Scientist: The target's only tryptophan sits near the end of its basic tail, which joins a set of strands to form the binding site. The protein is 30S ribosomal protein S9, from candidate phyla bacteria.

Its sequence is: MSTVGKRKTAVARIRLFQKGKNKITVNEKDYKDYFQTEDMQGKVREPIDKMKITDKFDISILVKGGGLDAQAEATAHGIARALVKLDEEAYRKRLRKEELLTRDSRKKERKKPGLKRARKAPRWSKR

The starting minibinder, 89 residues long, is: GKEKMKRILKILEEIIKRASPKNKKVLNELLENLKEVKSEDEAIEVMAEYMNYADKAREEYLKTGDEDDYQIYTLLDEFDKAKFRVMRQ

This is the structural model for those sequences.
């Protein structure tokens, strides 16, 4: 599950992998080697701790821009978004199964404004 | 800025040369999408969607052994890391 987190000019791209060993890396280093204060490390962990998750994840983070504090906050924002999105997909799958007996089961995904042509996300298609 | 985006697009063009015909289609679509972005932040948003695609391809590879699925996963992973390295310079 990939998401983007932002804080001031800092941007973080999160990749969350299920069935991991609780490994967290930032720019290909252990997160404690990248964010060296307890305060910043705590920010990175906070979304995970608040969700009381029993599953073990691996999280790979790429960051750019801003200072280290802003990058830690952008990272926390991105992790929180990834966890919500992962839970949303699980919840949507259950709701879709229950809604097989209903009409009007969902809205089309909205395209983002501001591109010359509607930007098309790649779709996974099985052949 | 624009100089970083030019370097990022060149990296993707080189990666495309190594791709199978099927995966060239996906990567050329990415290339065209990245030419239309107005900022590095938009490029990161576009690429996040492609990393979701890459991770699904890896899951499919684990089920089927389809080498094209493994290839697109590795090429997108390589590009995403290279893109961020350029952006951090």
């Amino acid at each position: 599950m990939s998401t983007v987190g932002k804080r001031k000019t800092a941007v973080a791209r999160i990749r969350l992998f299920q069935k991991g060993k609780n490994k967290i890396t930032v720019n290909e280093k252990d997160y404690k080697d990248y964010f060296q204060t307890e305060d910043m490390q705590g920010k990175v962990r906070e979304p995970i701790d608040k969700m009381k998750i029993t599953d073990k994840f691996d999280i790979s983070i790429l960051v750019k821009g801003g200072g280290l504090d802003a990058q830690a906050e952008a990272t926390a924002h991105g992790i929180a978004r990834a966890l919500v999105k992962l839970d949303e997909e699980a919840y949507r799958k259950r709701l879709r199964k229950e809604e097989l007996l209903t009409r009007d089961s969902r809205k089309k995904e909205r395209k983002k404004p501001g591109l010359k042509r509607a930007r098309k996300a790649p779709r996974w298609s099985k052949r | 800025g624009k100089e970083k985006m030019k370097r990022i697009l060149k990296i993707l063009e080189e990666i495309i040369k190594r791709a199978s015909p099927k995966n060239k289609k996906v990567l050329n679509e990415l290339l065209e999408n990245l030419k239309e972005v107005k900022s590095e932040d938009e490029a990161i948003e576009v690429m996040a969607e492609y990393m979701n695609y890459a991770d699904k391809a890896r899951e499919e590879y684990l089920k089927t052994g389809d080498e094209d699925d493994y290839q697109i996963y590795t090429l997108l992973d390589e590009f995403d890391k290279a893109k961020f390295r350029v952006m951090r310079q």

How does the binder sit?

Colleague: Its third and fourth helices cover the target's strands around R13, R15 and K64, while its second and third meet the tail from R119 to W124. All structures and outcomes here are computed, and no experiment backs them. Each round edits the best binder so far, the parent, which stays in place unless I say otherwise.

Scientist: What do E40K and R88A do?

Colleague: Predicted affinity falls sharply, and no reliable pose emerges. In the parent, E40 forms a salt bridge with target K64, while R88 lies against that lysine and hydrogen-bonds to target N27. The edits put like charges together and remove a long polar side chain, so either could be responsible.

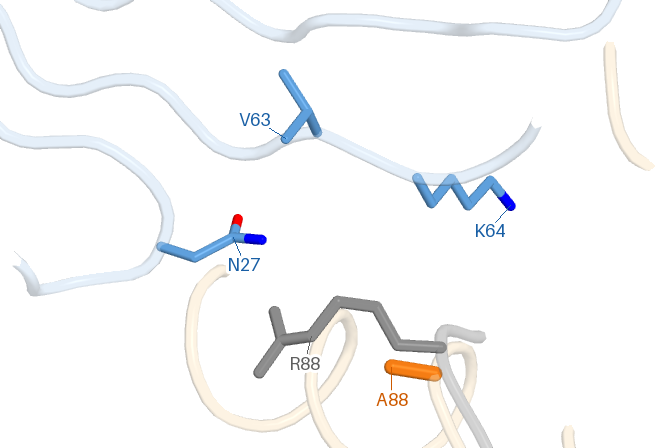
R88A beside target N27, V63 and K64, with the old side chain gray, the new one orange and target residues blue. These views use one predicted model apiece and draw its polar contacts as dashes; the text follows the consensus of the predictions, so the two can differ.

Scientist: And D41Q, M51T and D69G?

Colleague: That variant is a poorer predicted binder. Position 41 trades its salt bridge with target K64 for contact with K6 and V11. T51 still touches target R15 and adds a hydrogen bond to S2, while position 69 stops grazing W124. The binder shifts, and its Y50 and Y53 lose target P122, which may outweigh the gains.

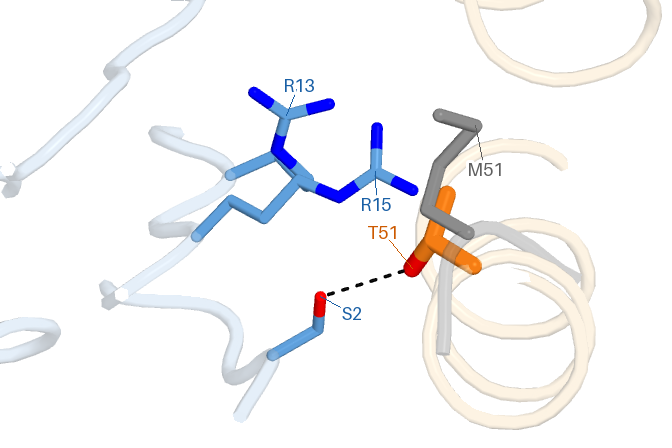
M51T with target S2, R13 and R15.

Scientist: How about N33A, E49Y and Y53F?

Colleague: The calculation strongly disfavors them and gives no trustworthy pose. All three positions face the target's tail: N33 hydrogen-bonds to the K120 backbone, E49 touches A121, and Y53 lies along P122, R123 and W124. Losing an amide, a charge and a hydroxyl together may loosen that grip.

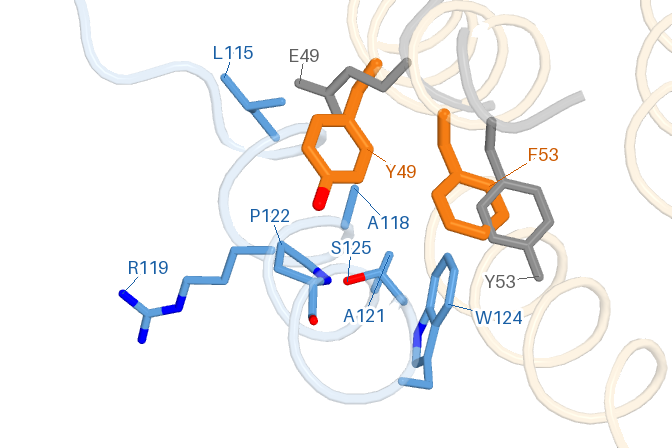
E49Y and Y53F near target R119, A121, P122 and W124.

Scientist: What happens with K38R and R88D?

Colleague: They come out far behind in the prediction, with the binder's placement uncertain. K38 is a loop residue with no lasting target contact, so R88D is the likelier cause. Aspartate is probably too short to reach target N27 and K64 as arginine does.

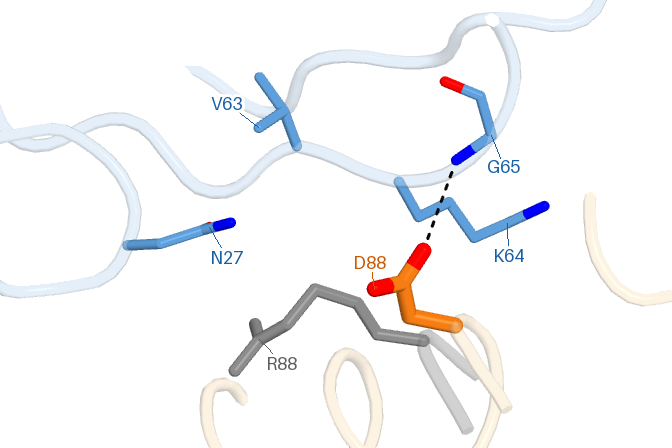
R88D with target N27, V63, K64 and G65.

Scientist: Next come D69N and M87L.

Colleague: Predicted affinity rises, and both edits enter the parent. L87 rests against target K64 as methionine did, and a hydrophobic side chain suits the lysine's carbon stem. Position 69 gives up only a faint touch on target W124. These small differences don't explain the gain.

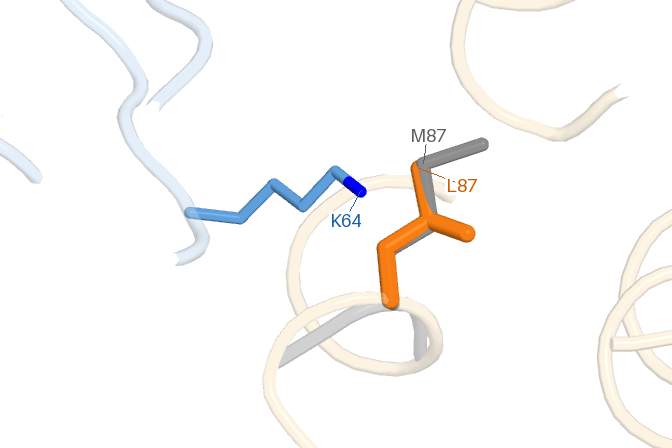
M87L beside target K64.

Scientist: What about A48N alone?

Colleague: It is a far better predicted binder and becomes the parent. Alanine only grazed target S2 and V4. Asparagine fits against target S2, T3, V4 and R13, hydrogen-bonding to the backbone of S2 and T3 and to the side chains of S2 and R13. An amide can both donate and accept hydrogen bonds, which likely suits this exposed strand edge. Nearby, binder I44 gains a backbone hydrogen bond with target R13, M51 reaches R13, and D55 bonds to the M1 backbone.

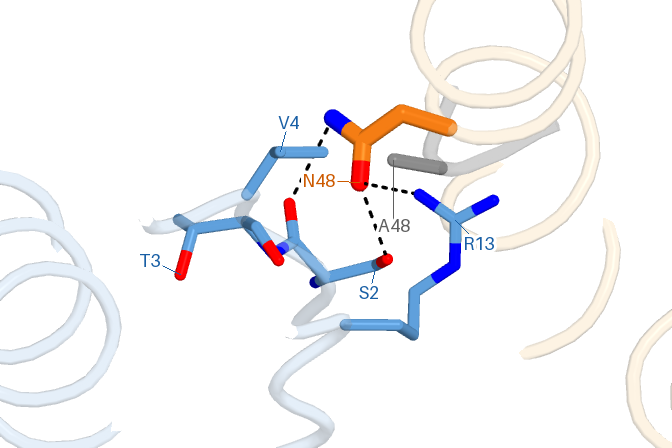
A48N among target S2, T3, V4 and R13.

Scientist: Now E45P, K56L and F84L?

Colleague: These are predicted to be very damaging, leaving no dependable pose. E45 pairs with target K6, and proline both removes that charge and tends to break helices. F84 spreads over target R13, L62, V63 and K64, a surface leucine may cover less fully. K56 only brushes target W124.

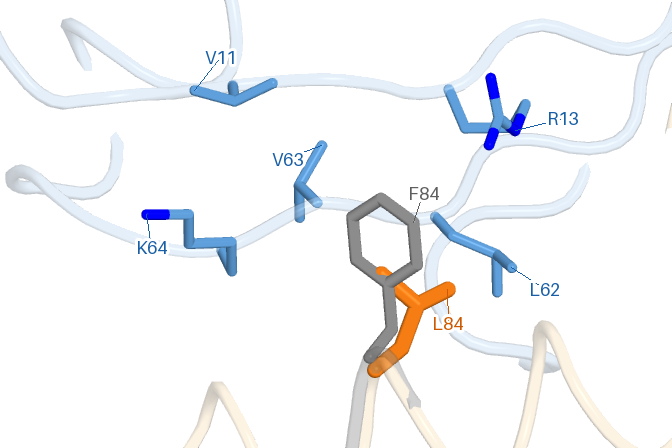
F84L, laid onto the parent's pose, with target V11, R13, L62, V63 and K64.

Scientist: How do Y53W, E60P and L87W fare?

Colleague: Predicted affinity drops steeply, and the pose is unresolved. Y53 lies against target W124 and R127, and L87 against K64, so bulky tryptophans could crowd either spot. E60 has no firm contact in this parent, but proline may distort the third helix.

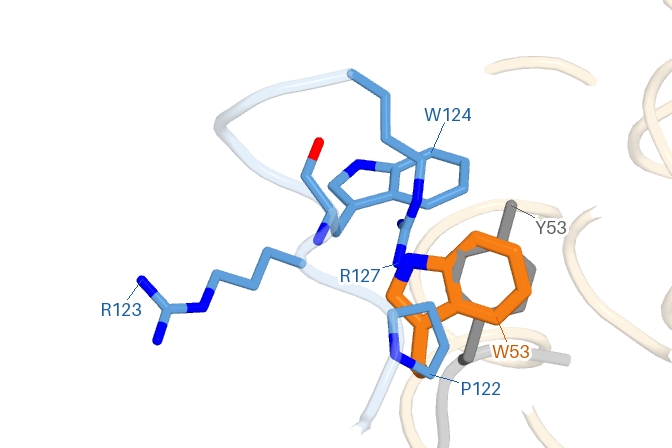
Y53W, laid onto the parent's pose, near target P122, R123, W124 and R127.

Scientist: And K38E with E49D?

Colleague: The pair is heavily disfavored by the calculation, which cannot place the binder reliably. Neither position holds a steady target contact in the parent, so the contacts offer no explanation.

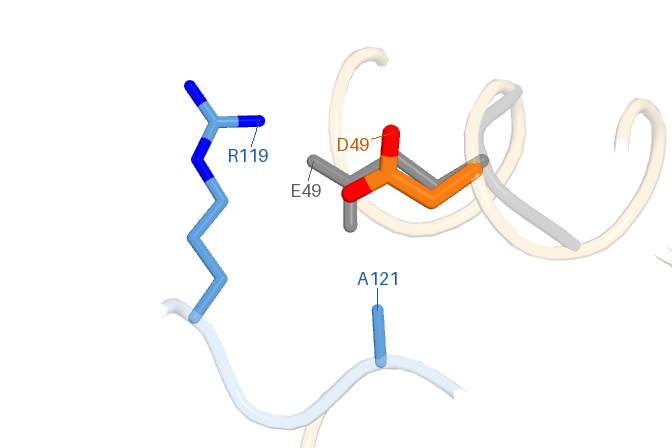
E49D, laid onto the parent's pose, near target R119 and A121.

Scientist: What of E29V, E45K and E49L?

Colleague: They give a much poorer predicted binder. Position 45 loses target V4 and its salt bridge to K6, position 29 stops brushing P122, and L49 finds no partner. The binder moves, costing N48 its hold on target T3 and I44 its hydrogen bond with R13. Removing three acids plausibly weakens attraction to so basic a target.

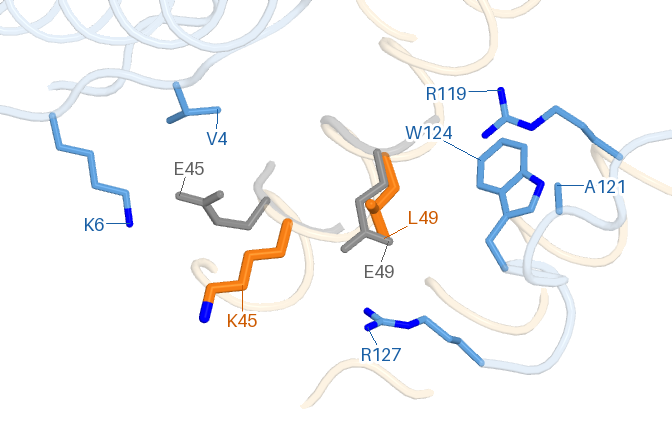
E49L and E45K with target V4, K6, R119, A121, W124 and R127.

Scientist: What follows from Y50I and E60R?

Colleague: The variant falls far behind in the prediction and has no credible pose. Y50 sits against target P122, and isoleucine lacks the flat ring that stacks well on proline. E60 has no stable contact, though arginine there adds positive charge near the basic tail. Either might matter.

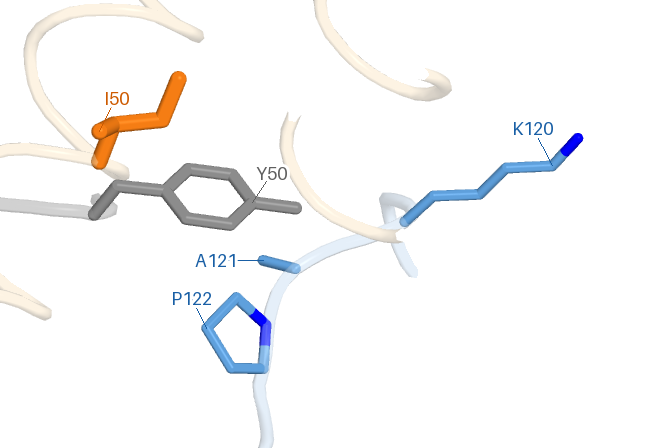
Y50I, laid onto the parent's pose, with target K120, A121 and P122.

Scientist: Then A57L and R85K?

Colleague: Predicted affinity falls. Position 57 has no settled contact before or after, but binder R85 loses its salt bridge with target E28 on becoming lysine, and the pose moves. The charge is unchanged, so arginine's reach and broad tip may be what counts.

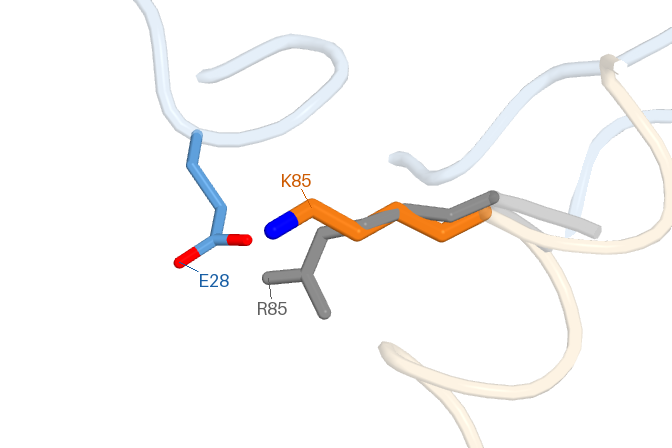
R85K near target E28.

Scientist: How about N33D and N48I?

Colleague: The calculation disfavors them by a wide margin. D33 now touches target R119, where asparagine skimmed K120 and A121. I48 keeps the same neighbors as N48, but its side chain cannot hydrogen-bond. Binder I44 also loses target V11 and its bond with R13, and E45 parts from K6. I infer that position 48 needs polarity as well as bulk, though N33D may contribute.

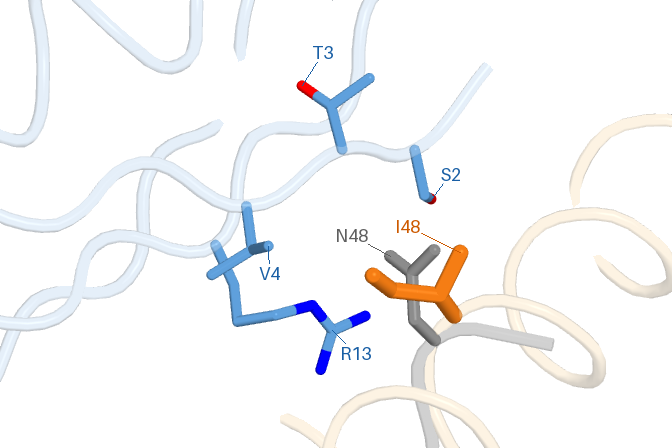
N48I among target S2, T3, V4 and R13.

Scientist: And I44L by itself?

Colleague: It is predicted to be tolerated, with no real change, and the parent keeps isoleucine. Leucine retains target V11 but loses V4, K64 and the backbone hydrogen bond with R13. Binder E45 also lets go of target K6, and N48 fits less closely against R13. The contacts suggest a cost that the outcome doesn't show.

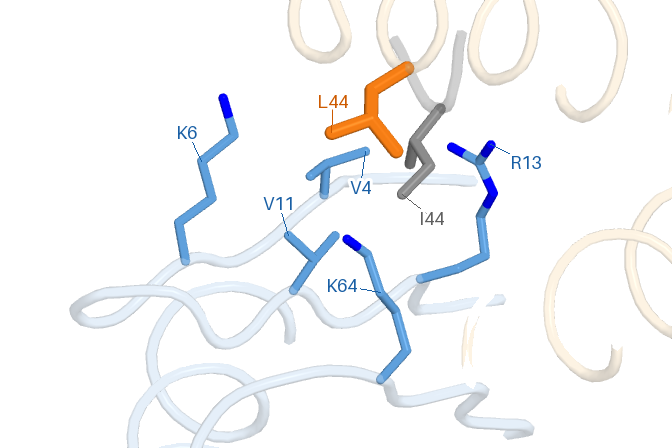
I44L with target V4, K6, V11, R13 and K64.

Scientist: What does D77Y do?

Colleague: That single edit is predicted to be severely damaging, and no convincing pose remains. D77 forms a salt bridge with target R15. Tyrosine removes the charge and adds a large ring, so a small acid seems to suit this spot.

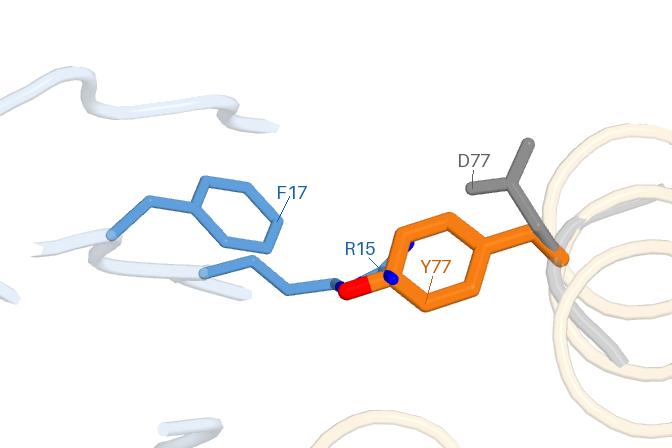
D77Y, laid onto the parent's pose, near target R15 and F17.

Scientist: How do E3P, E49D and K83M turn out?

Colleague: They come out ahead in the prediction, and all three join the parent. Binder K83 sat close to target R13, so neutral methionine may relieve repulsion, although it makes no lasting contact itself. P3 has no target partner, D49 grazes target A121, and binder N33 gains contact with R119. No edit can take sole credit, but the earlier loss with E49D evidently depended on its pairing with K38E or on that parent.

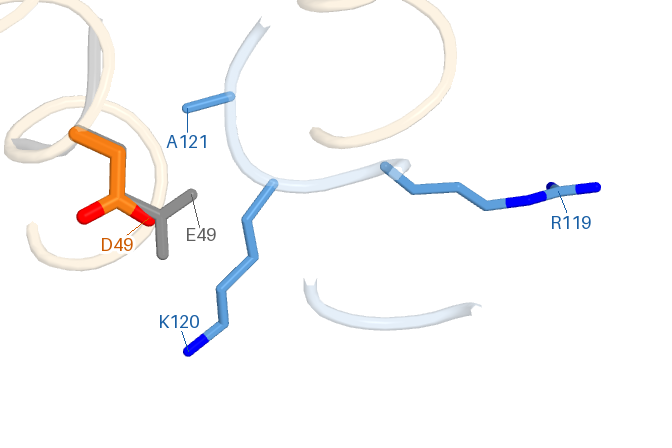
E49D near target R119, K120 and A121.

Scientist: What about V26I, M51Q and D66P?

Colleague: This is a poorer predicted binder. Position 26 loses target P122, and position 51 keeps R15 but loses R13. Loop position 66 has no steady partner either way. Binder D80 picks up target L62, but N33 leaves R119, and K56 and E60 leave W124. As in the M51T round, a looser hold on the tail may be the cost.

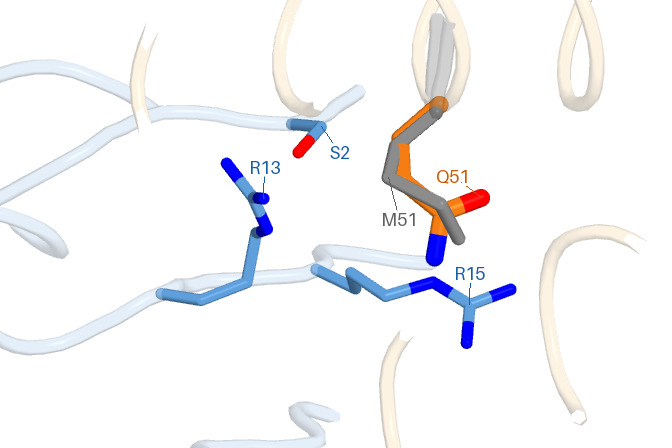
M51Q with target S2, R13 and R15.

Scientist: And K22Q, D41R and I44A?

Colleague: Predicted affinity falls a long way. R41 gives up the salt bridge with target K64, and although it touches V11 and bonds to the K8 backbone, it puts positive charge beside K6. A44 keeps the backbone bond with target R13 but loses V4 and V11. Position 22 stays out of contact. The binder shifts, separating its N33, M47 and K81 from target R119, R13 and L62, respectively. Repulsion and lost hydrophobic contact are both plausible causes.

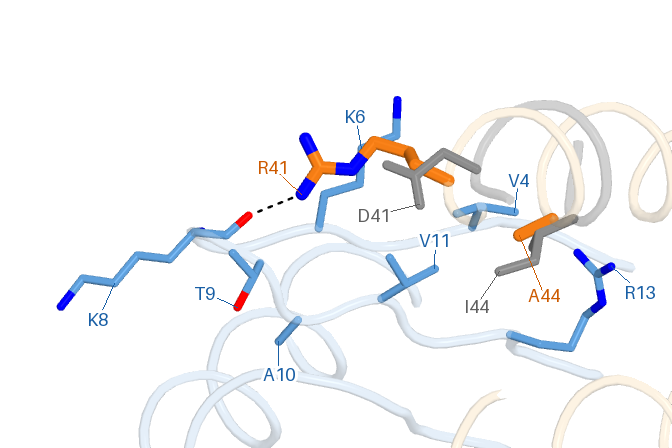
D41R and I44A with target V4, K6, K8, V11 and R13.

Scientist: What happens with N52S and R88F?

Colleague: They are strongly disfavored by the calculation, and the pose is indeterminate. N52 hydrogen-bonds to the target's S2 backbone, which serine may not reach. R88 bonds to target N27 and the V63 backbone, which phenylalanine cannot do. Every R88 replacement fares badly, though always alongside another edit.

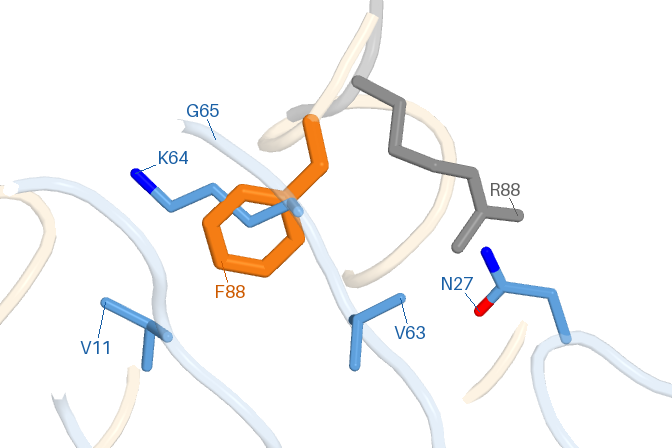
R88F, laid onto the parent's pose, near target V11, N27, V63, K64 and G65.

Scientist: Which design is best overall?

Colleague: The one carrying E3P, A48N, E49D, D69N, K83M and M87L. It is a far better predicted binder than the start, with a confidently modelled interface.

Its sequence is: GKPKMKRILKILEEIIKRASPKNKKVLNELLENLKEVKSEDEAIEVMNDYMNYADKAREEYLKTGDEDNYQIYTLLDEFDKAMFRVLRQ

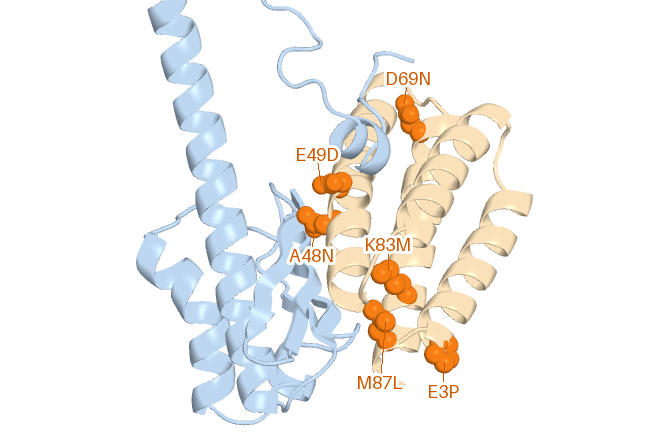
The whole final complex, with the target pale blue, the binder pale orange and side chains that differ from the start as orange spheres.

Scientist: So what does this target want from a binder?

Colleague: The predictions favor an amide at binder position 48, bonding to the target's first strand and R13, and a small acid at 77, facing R15. Those have the clearest support, from single edits.

The rest is less certain, but the favored design has acids at binder 40 and 41 for target K64, at 45 for K6, at 55 for R15 and at 80 for R13. Arginines at binder 85 and 88 serve target E28 and N27, and N52 meets the S2 backbone. Hydrophobic side chains at binder 44, 51, 84 and 87 cover the strands, with isoleucine or leucine acceptable at 44. Tyrosines at binder 50 and 53 hold the target's tail around P122 and W124.

The predictions argue against positive charge facing the target's lysines and arginines, prolines within the third helix, and swapping hydrogen-bonding side chains for purely hydrophobic ones.